Variants of an antibody Fv against ribosome-binding factor A

The target was ribosome-binding factor A from Lentisphaerota: MKNYSRLDRINELLRREIADLLERMDFHLDNCLVTVSEVVASPDLRHAKVYISILGGKQMSQKEKVLHFMETHRHHLQTKIAKDIIMKYTPVLEFVIDDSIEKGDRVLSIISEMEKEQK

The starting Fv was: VH: EVQLVESGGGLVQPGGSLRLSCAASGFKNSLYTDNWVRQAPGKGLEWVSWISPSGGDTYYADSVKGRFTISRDNAKNSLSLQMNSLRDEDTAVYYCARQSVLSIRRNSGVWGQGTTVTVSS VL: DIQMTQSPSSVSASVGDRVTITCRASQGFRYGIAWYQQKPGKAPKFLIYATNSLQSGVPSRFSGSGSGTDFTLTISSLQPEDFATYYCLQDLYPTFTFGGGTKVEIK

Here is the predicted structure of the unmutated complex.
């Protein structure tokens, strides 16, 4: 039944939590969908890399806007994670644009996963 | 053209302190994470510390935690490493390294030339 | 927790030889790894990022491949200037994790 690692489960929990928090925050990027494609936490849970994808966003200025928003709200996100998820440590978040998703196949897969997990 | 230049290395006694600097030039913005990485004589590379693009968050290797402090000043385009309570095992060439957060496809990182720290009694 | 294991630790080869260096990660990587070259007394020079993408200015005799936990760097025809130590690097986590290095010596 359970055949995935503890860290894999934590990574997915963080991904969902950050995605949910982003939906609740009032950030908009015209004609774009901003998603969290993956979160990879260090084994000690003190640091996590958050991969952010921008559907429909090809321009450098759109990537810069997203990163500026995420950096400005880093502490807020970390505080909310600490309240919502019981963990030994709240990881410091590093945000990176994942521009591999600019190919259409990856986008459709992510949208499908978001629809399945939304409740 | 982007460039990183380290300075501030030298000879220091165990228990002493040293402050390393890294001057950044040619970068269009501050959307980079910065790292210090060191290489002991005859050894491979070892990660030392990380700092967020704004400078507001930091992370350290266990071997230096509590003794080293990374900081950056985006207005001056500089990165620093304050090293306290130095030990013999801290002897190394120290490199600053900068990595873009805008793309994973072309993120090869930029490295400085290194500055040498020798901790010797 | 991530460990990068390089092999061999050293190799002696002649100019024109094909040289293959391997790197094994203790955990799989989605976004791949990087390779860099370091000559004595010099800073590291990046060769390859994202497993198989050549850095600008790197000769085409260098190539990378691999997936999951197993990665390779290949020099298709060794040149005298390729004498150096080669390292793999993962940056999937916020910290860098480096392989132990492979010294390439010209015989």
């Amino acid at each position: 039944m359970k055949n995935y690692s503890r860290l894999d489960r934590i990574n997915e929990l963080l991904r969902r939590e950050i995605a949910d928090l982003l939906e609740r925050m009032d950030f908009h990027l015209d004609n774009c969908l901003v998603t969290v494609s993956e979160v990879v936490a260090s084994p000690d849970l003190r640091h996590a890399k958050v991969y952010i994808s921008i559907l429909g966003g090809k321009q450098m200025s759109q990537k810069e806007k997203v990163l500026h928003f995420m950096e400005t709200h880093r502490h807020h996100l970390q505080t909310k994670i600490a309240k919502d998820i019981i963990m030994k440590y709240t990881p410091v978040l590093e945000f990176v644009i994942d521009d591999s998703i600019e190919k259409g196949d990856r986008v459709l897969s992510i949208i499908s996963e978001m629809e399945k997990e939304q409740k | 053209e982007v460039q990183l230049v380290e300075s501030g290395g030298g000879l220091v006694q165990p228990g002493g302190s040293l402050r390393l600097s890294c001057a950044a030039s040619g970068f269009k913005n501050s959307l980079y994470t910065d790292n210090w990485v060191r290489q002991a004589p005859g050894k491979g590379l070892e990660w030392v510390s990380w700092i967020s693009p704004s400078g507001g968050d930091t992370y350290y290797a266990d071997s230096v935690k509590g003794r080293f402090t990374i900081s950056r000043d985006n207005a001056k385009n500089s990165l620093s490493l304050q090293m306290n309570s130095l030990r013999d095992e801290d002897t190394a060439v120290y490199y600053c390294a900068r990595q873009s957060v805008l793309s994973i496809r072309r993120n090869s990182g930029v490295w400085g030339q290194g500055t040498t720290v020798t901790v010797s009694s | 927790d991530i460990q990068m294991t390089q092999s061999p630790s050293s190799v002696s080869a002649s100019v024109g030889d094909r040289v293959t260096i391997t790197c094994r990660a203790s955990q799989g990587f989605r976004y791949g790894i990087a390779w860099y070259q370091q000559k004595p007394g010099k800073a590291p020079k990046f060769l390859i990022y994202a497993t198989n993408s050549l850095q600008s200015g790197v000769p085409s005799r260098f190539s990378g491949s691999g997936s999951g936990t197993d990665f390779t760097l290949t020099i298709s025809s060794l040149q005298p200037e390729d004498f150096a130590t080669y390292y793999c690097l993962q940056d999937l986590y916020p910290t860098f994790t480096f392989g132990g290095g492979t010294k390439v010596e010209i015989k």

The site spanned a β-sheet bearing E38, V40, H47, K49, Y51, E94 and I97, a helical face including M60, K63, E64 and L67, and an acidic loop at D98 and D99. Target residues have no prefix here, while H: and L: mark the antibody's heavy and light chains, each numbered sequentially. All structures and shifts in binding were computed from modelled complexes, and none was measured. Each mutant was built on and compared with the reference, meaning the best design up to that point.

The first mutant combined H:W50->Y, H:P53->H and H:T58->K, and its predicted affinity was higher. The proline had only grazed E71 and R74, whereas histidine hydrogen-bonded to E71. Tyrosine kept the tryptophan's hydrogen bond to E94 with less packing, and H:58 stayed off the target. Giving E71 a donor plausibly helped, though no swap was isolated. This became the reference.

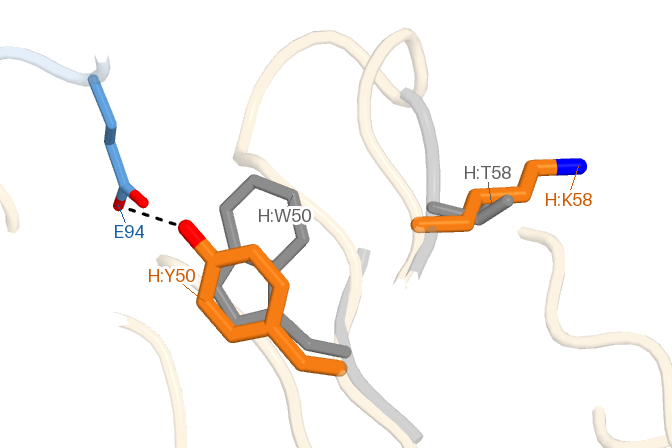
H:W50->Y and H:T58->K are shown with target E94, the old binder overlaid on the new pose, with old side chains gray, new ones orange and target residues blue. In every panel, a dashed line is a polar contact in that particular model; only those that persist from model to model count as bonds in the text.

L:P94->F alone was predicted to improve binding. Where proline had just brushed H47, phenylalanine lay against both S42 and H47, suggesting that the larger ring covered this edge of the sheet better. Meanwhile, E38 traded its salt bridge with L:R30 for a hydrogen bond with L:Y93. The swap was carried forward.

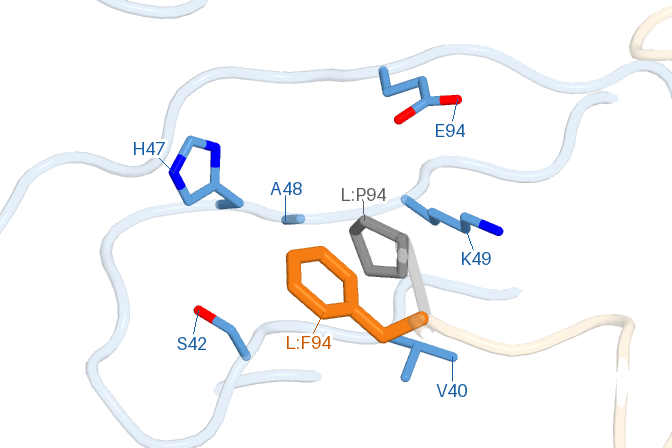
L:P94->F is shown with target S42, H47 and K49.

For H:T33->H, H:V101->L and L:F94->E, the predicted effect was strongly negative. No reliable complex emerged, so the new contacts were unknown. Glutamate may have been a poor substitute for the ring against S42 and H47, or leucine may have disturbed the backbone hydrogen bond between H:101 and I97.

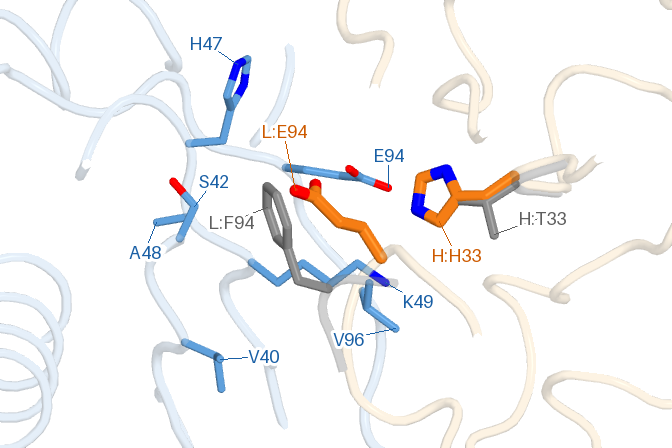
L:F94->E and H:T33->H are overlaid on the earlier pose, near target S42, H47 and E94.

Restoring two starting residues with H:Y50->W and L:F94->P was computed to be unfavorable. Tryptophan rested on E94 but lacked the tyrosine's hydrogen bond to it and its contact with K49. Proline still reached S42 and H47 here, so its contacts explained little, although the result agreed with the earlier preference for phenylalanine.

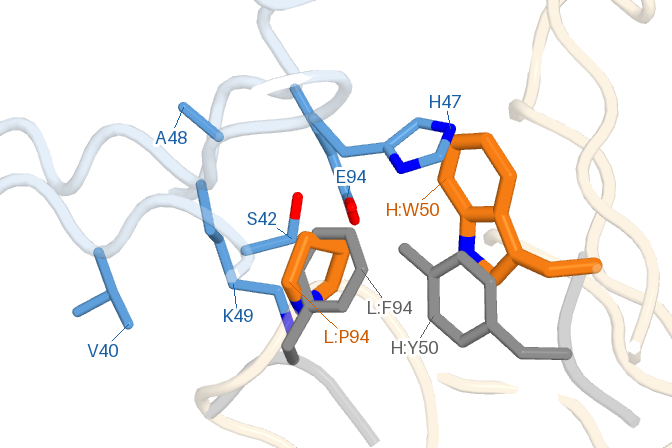
L:F94->P and H:Y50->W appear with target S42, H47, K49 and E94.

With L:Y93->L, predicted affinity was lower. Leucine preserved the nonpolar contact with V40 but lost the hydrogen bond to E38 and a backbone hydrogen bond to K49. Extra packing by nearby light-chain residues apparently did not make up for those polar links.

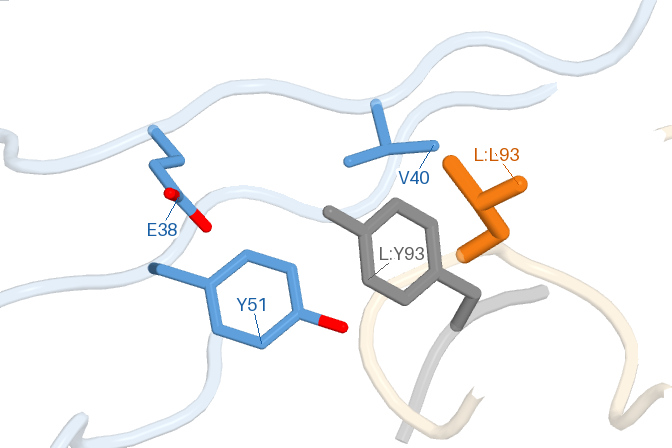
L:Y93->L is shown beside target E38, V40 and Y51.

The pair H:L102->K and L:F94->L was predicted to impair binding severely, and the Fv could not be placed with confidence. H:L102, in CDR-H3, had nestled among M60, K63, E64 and L67. Burying a charge beside methionine and leucine was probably costly, though the lost ring at L:94 may also have mattered.

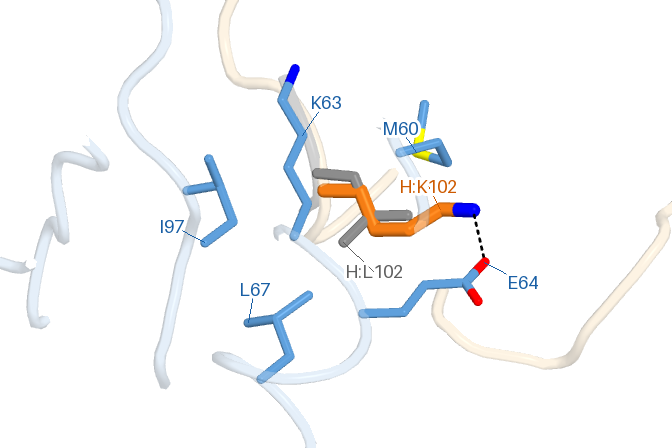
H:L102->K is shown with target M60, K63, E64 and L67.

H:Y59->G left predicted affinity about unchanged. The tyrosine's contact with H47 vanished and H:Y50 let go of K49 and E94, while L:F94 picked up K49. The ring at H:59 therefore seemed dispensable, but the reference stayed as it was.

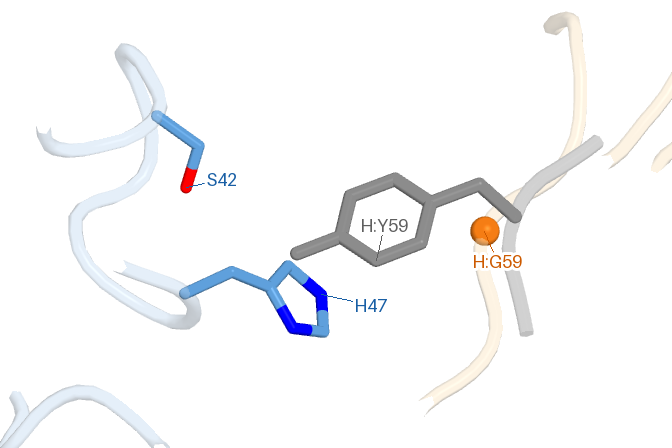
H:Y59->G appears near target S42 and H47.

Combining H:I104->V with L:R30->Y was computed to be highly unfavorable. Valine still met Y51 and D98, but lost isoleucine's contact with S100 and its backbone hydrogen bond to D99. Arginine had lain along S37 and E38 and bonded to the S37 backbone, whereas tyrosine hardly reached E38. Both the shorter side chain and the loss of positive charge beside an acid could have contributed.

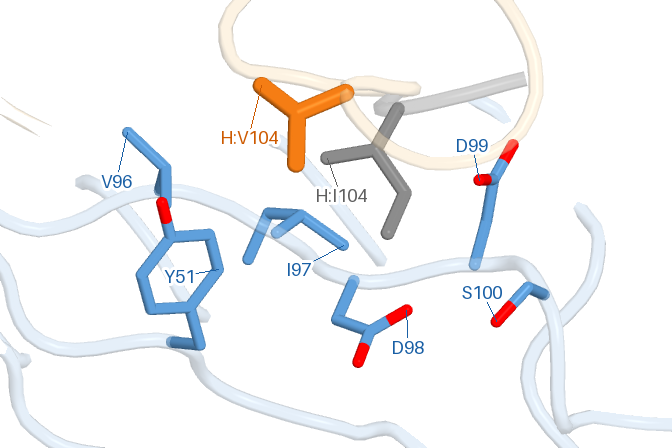
H:I104->V is shown with target Y51, D98, D99 and S100.

Three adjacent CDR-H3 swaps, H:L102->A, H:S103->K and H:I104->H, gave much lower predicted affinity. The original residues had gripped the helix, hydrogen-bonded to D99 and leaned on Y51 and D98, respectively. Altering all three likely undermined the loop's fit, but there was no dependable structure to show how.

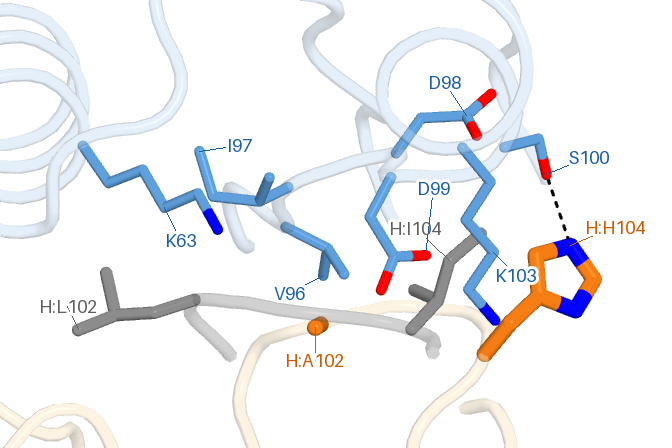
H:I104->H and H:L102->A appear with target K63 and the stretch from V96 to S100.

For H:Y59->M with L:Y93->T, the predicted effect was positive. Methionine took over the contact with H47. Threonine gave up E38 and V40 but kept the backbone hydrogen bond to K49, which leucine had lost, hinting that this bond mattered more than bulk at L:93. Elsewhere, H:V101 gained contact with L67 and L:Y31 with E38, while H:Y50 lost its bond to E94. Neither swap could be credited alone, and both entered the reference.

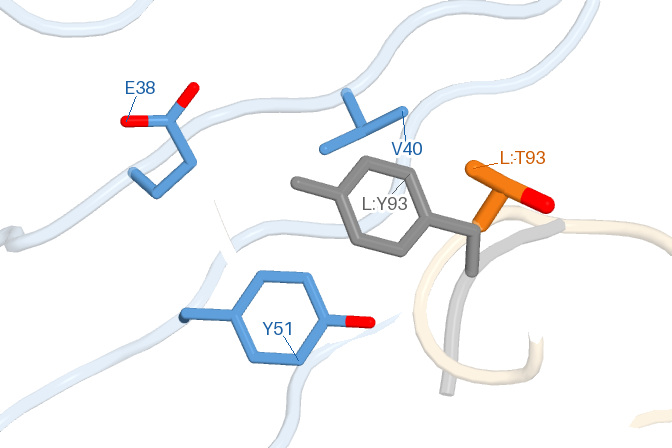
L:Y93->T is shown beside target E38, V40 and Y51.

The mutant carrying H:S52->H and H:L102->A was predicted to impair binding. Serine had only skimmed E94, while histidine hydrogen-bonded to both E94 and E71, although H:H53 lost its own bond to E71. Alanine touched M60 and made a backbone hydrogen bond to K63 but no longer reached E64 or L67. The new polar contacts seemingly could not repay the lost helix packing.

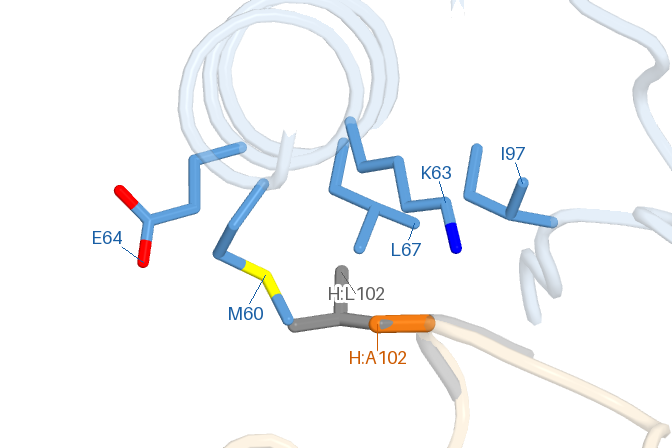
H:L102->A is shown with target M60, K63, E64 and L67.

Together, H:M59->Y, H:I104->V and L:F94->P were computed to be very unfavorable. Tyrosine kept the H47 contact, and valine lost S100 but added V96 and a backbone bond to I97. Proline scarcely met V40 and K49, where phenylalanine had sat against S42 and K49, and H:D57 came away from H47. A looser hold on that side of the sheet may have been part of the cost.

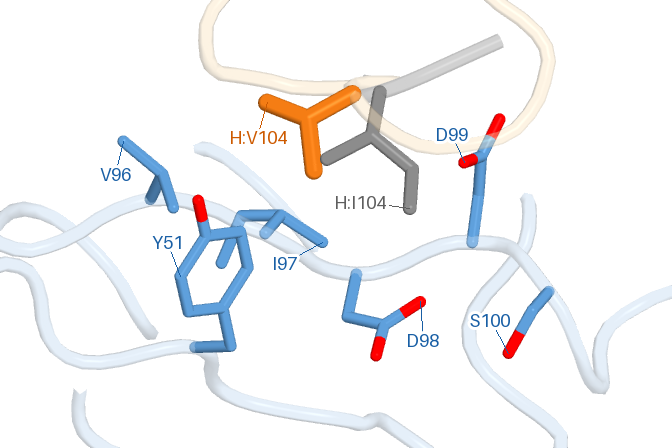
H:I104->V appears among target Y51, V96, I97, D98 and D99.

Predicted affinity was far lower after H:L102->W and H:R105->K, and no trustworthy binding arrangement was found. Tryptophan may have been too bulky for leucine's place on the helix. Lysine kept the charge but may not have reproduced arginine's fit against D99 and S100.

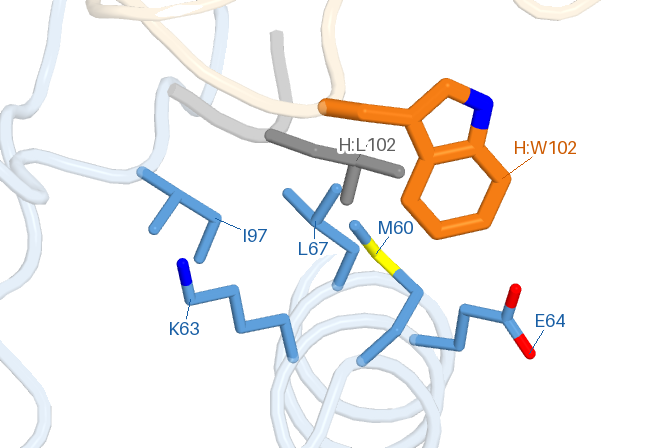
H:L102->W is shown with target M60, K63, E64 and L67.

H:S52->M, H:I104->P and L:D91->S had a large negative predicted effect. Methionine settled against E94, and L:91 made no lasting contact before or after. Proline met V96, I97 and D99 instead of Y51, D98 and S100. The Fv shifted, losing hydrogen bonds to E71 and D99, perhaps because proline, which is rigid and has no backbone NH, reshaped CDR-H3.

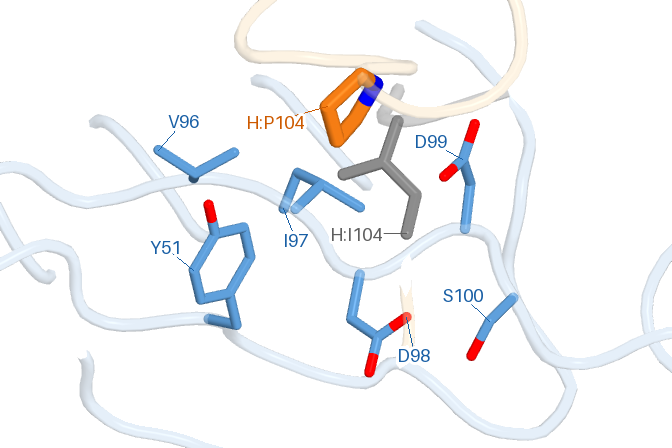
H:I104->P appears with target Y51 and the stretch from V96 to S100.

The set H:V101->E, H:L102->H and L:Y31->F was predicted to impair binding greatly. The modelled complex was too uncertain to read. Chemically, the swaps put polar groups where two aliphatic side chains had met L67, and removed the hydroxyl that probably linked L:Y31 to D98.

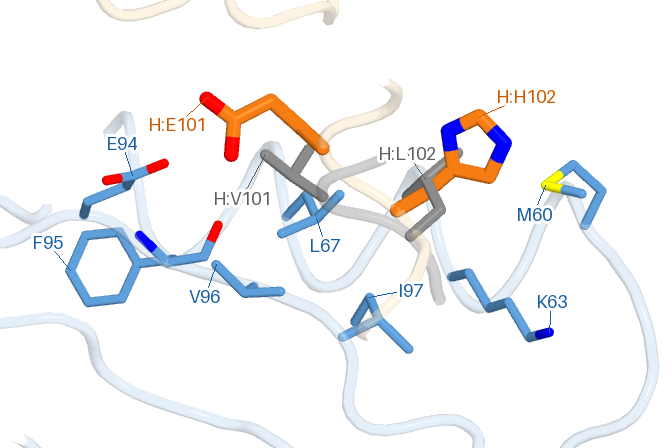
H:L102->H and H:V101->E are shown with target M60, L67 and I97.

At the same positions, H:V101->W, H:L102->Y and L:Y31->R were computed to be strongly unfavorable, again without a credible structure. Two aromatic rings may have crowded the helix, and arginine, despite the nearby acids, may not have replaced tyrosine's packing against E38, Y51 and D98.

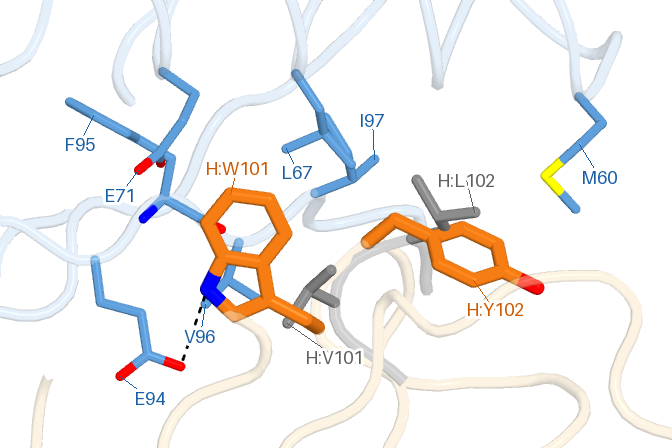
H:L102->Y and H:V101->W are shown with target M60, L67, E71 and I97.

The best design overall carried H:W50->Y, H:P53->H, H:T58->K, H:Y59->M, L:Y93->T and L:P94->F, and its predicted affinity was far higher than that of the start: VH: EVQLVESGGGLVQPGGSLRLSCAASGFKNSLYTDNWVRQAPGKGLEWVSYISHSGGDKMYADSVKGRFTISRDNAKNSLSLQMNSLRDEDTAVYYCARQSVLSIRRNSGVWGQGTTVTVSS VL: DIQMTQSPSSVSASVGDRVTITCRASQGFRYGIAWYQQKPGKAPKFLIYATNSLQSGVPSRFSGSGSGTDFTLTISSLQPEDFATYYCLQDLTFTFTFGGGTKVEIK

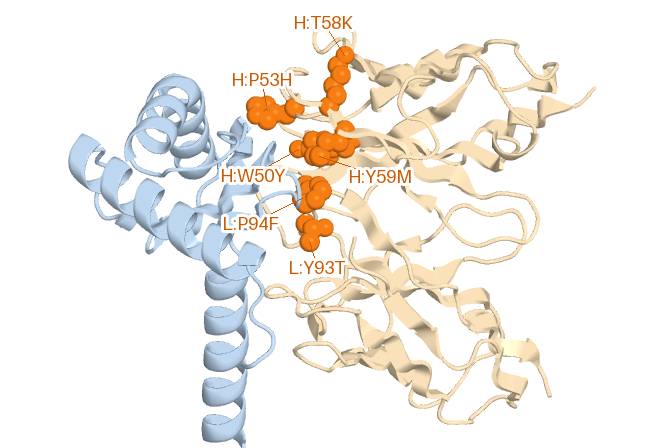
The whole final complex is shown with the target pale blue, the binder pale orange and the side chains that differ from the start as orange spheres.

Against this target, the predictions favored medium-sized aliphatic residues in CDR-H3: H:V101 beside L67 and bonded to the I97 backbone, H:L102 on the helix, and H:I104 against Y51 and D98. They also favored phenylalanine at L:94 and an L:93 residue that kept its backbone bond to K49, while H:59 was tolerant. Around these, the best design met the target's acids with donors or positive charge: H:H53 at E71, H:S103 and H:R105 at D99, L:Y31 at D98 and L:R30 at E38. The predictions argued against charged, aromatic or tiny residues at H:102, against replacing H:V101 or H:I104, and against proline at L:94 or leucine at L:93. The CDR-H3 preferences were less certain individually, because every swap in that loop came with others.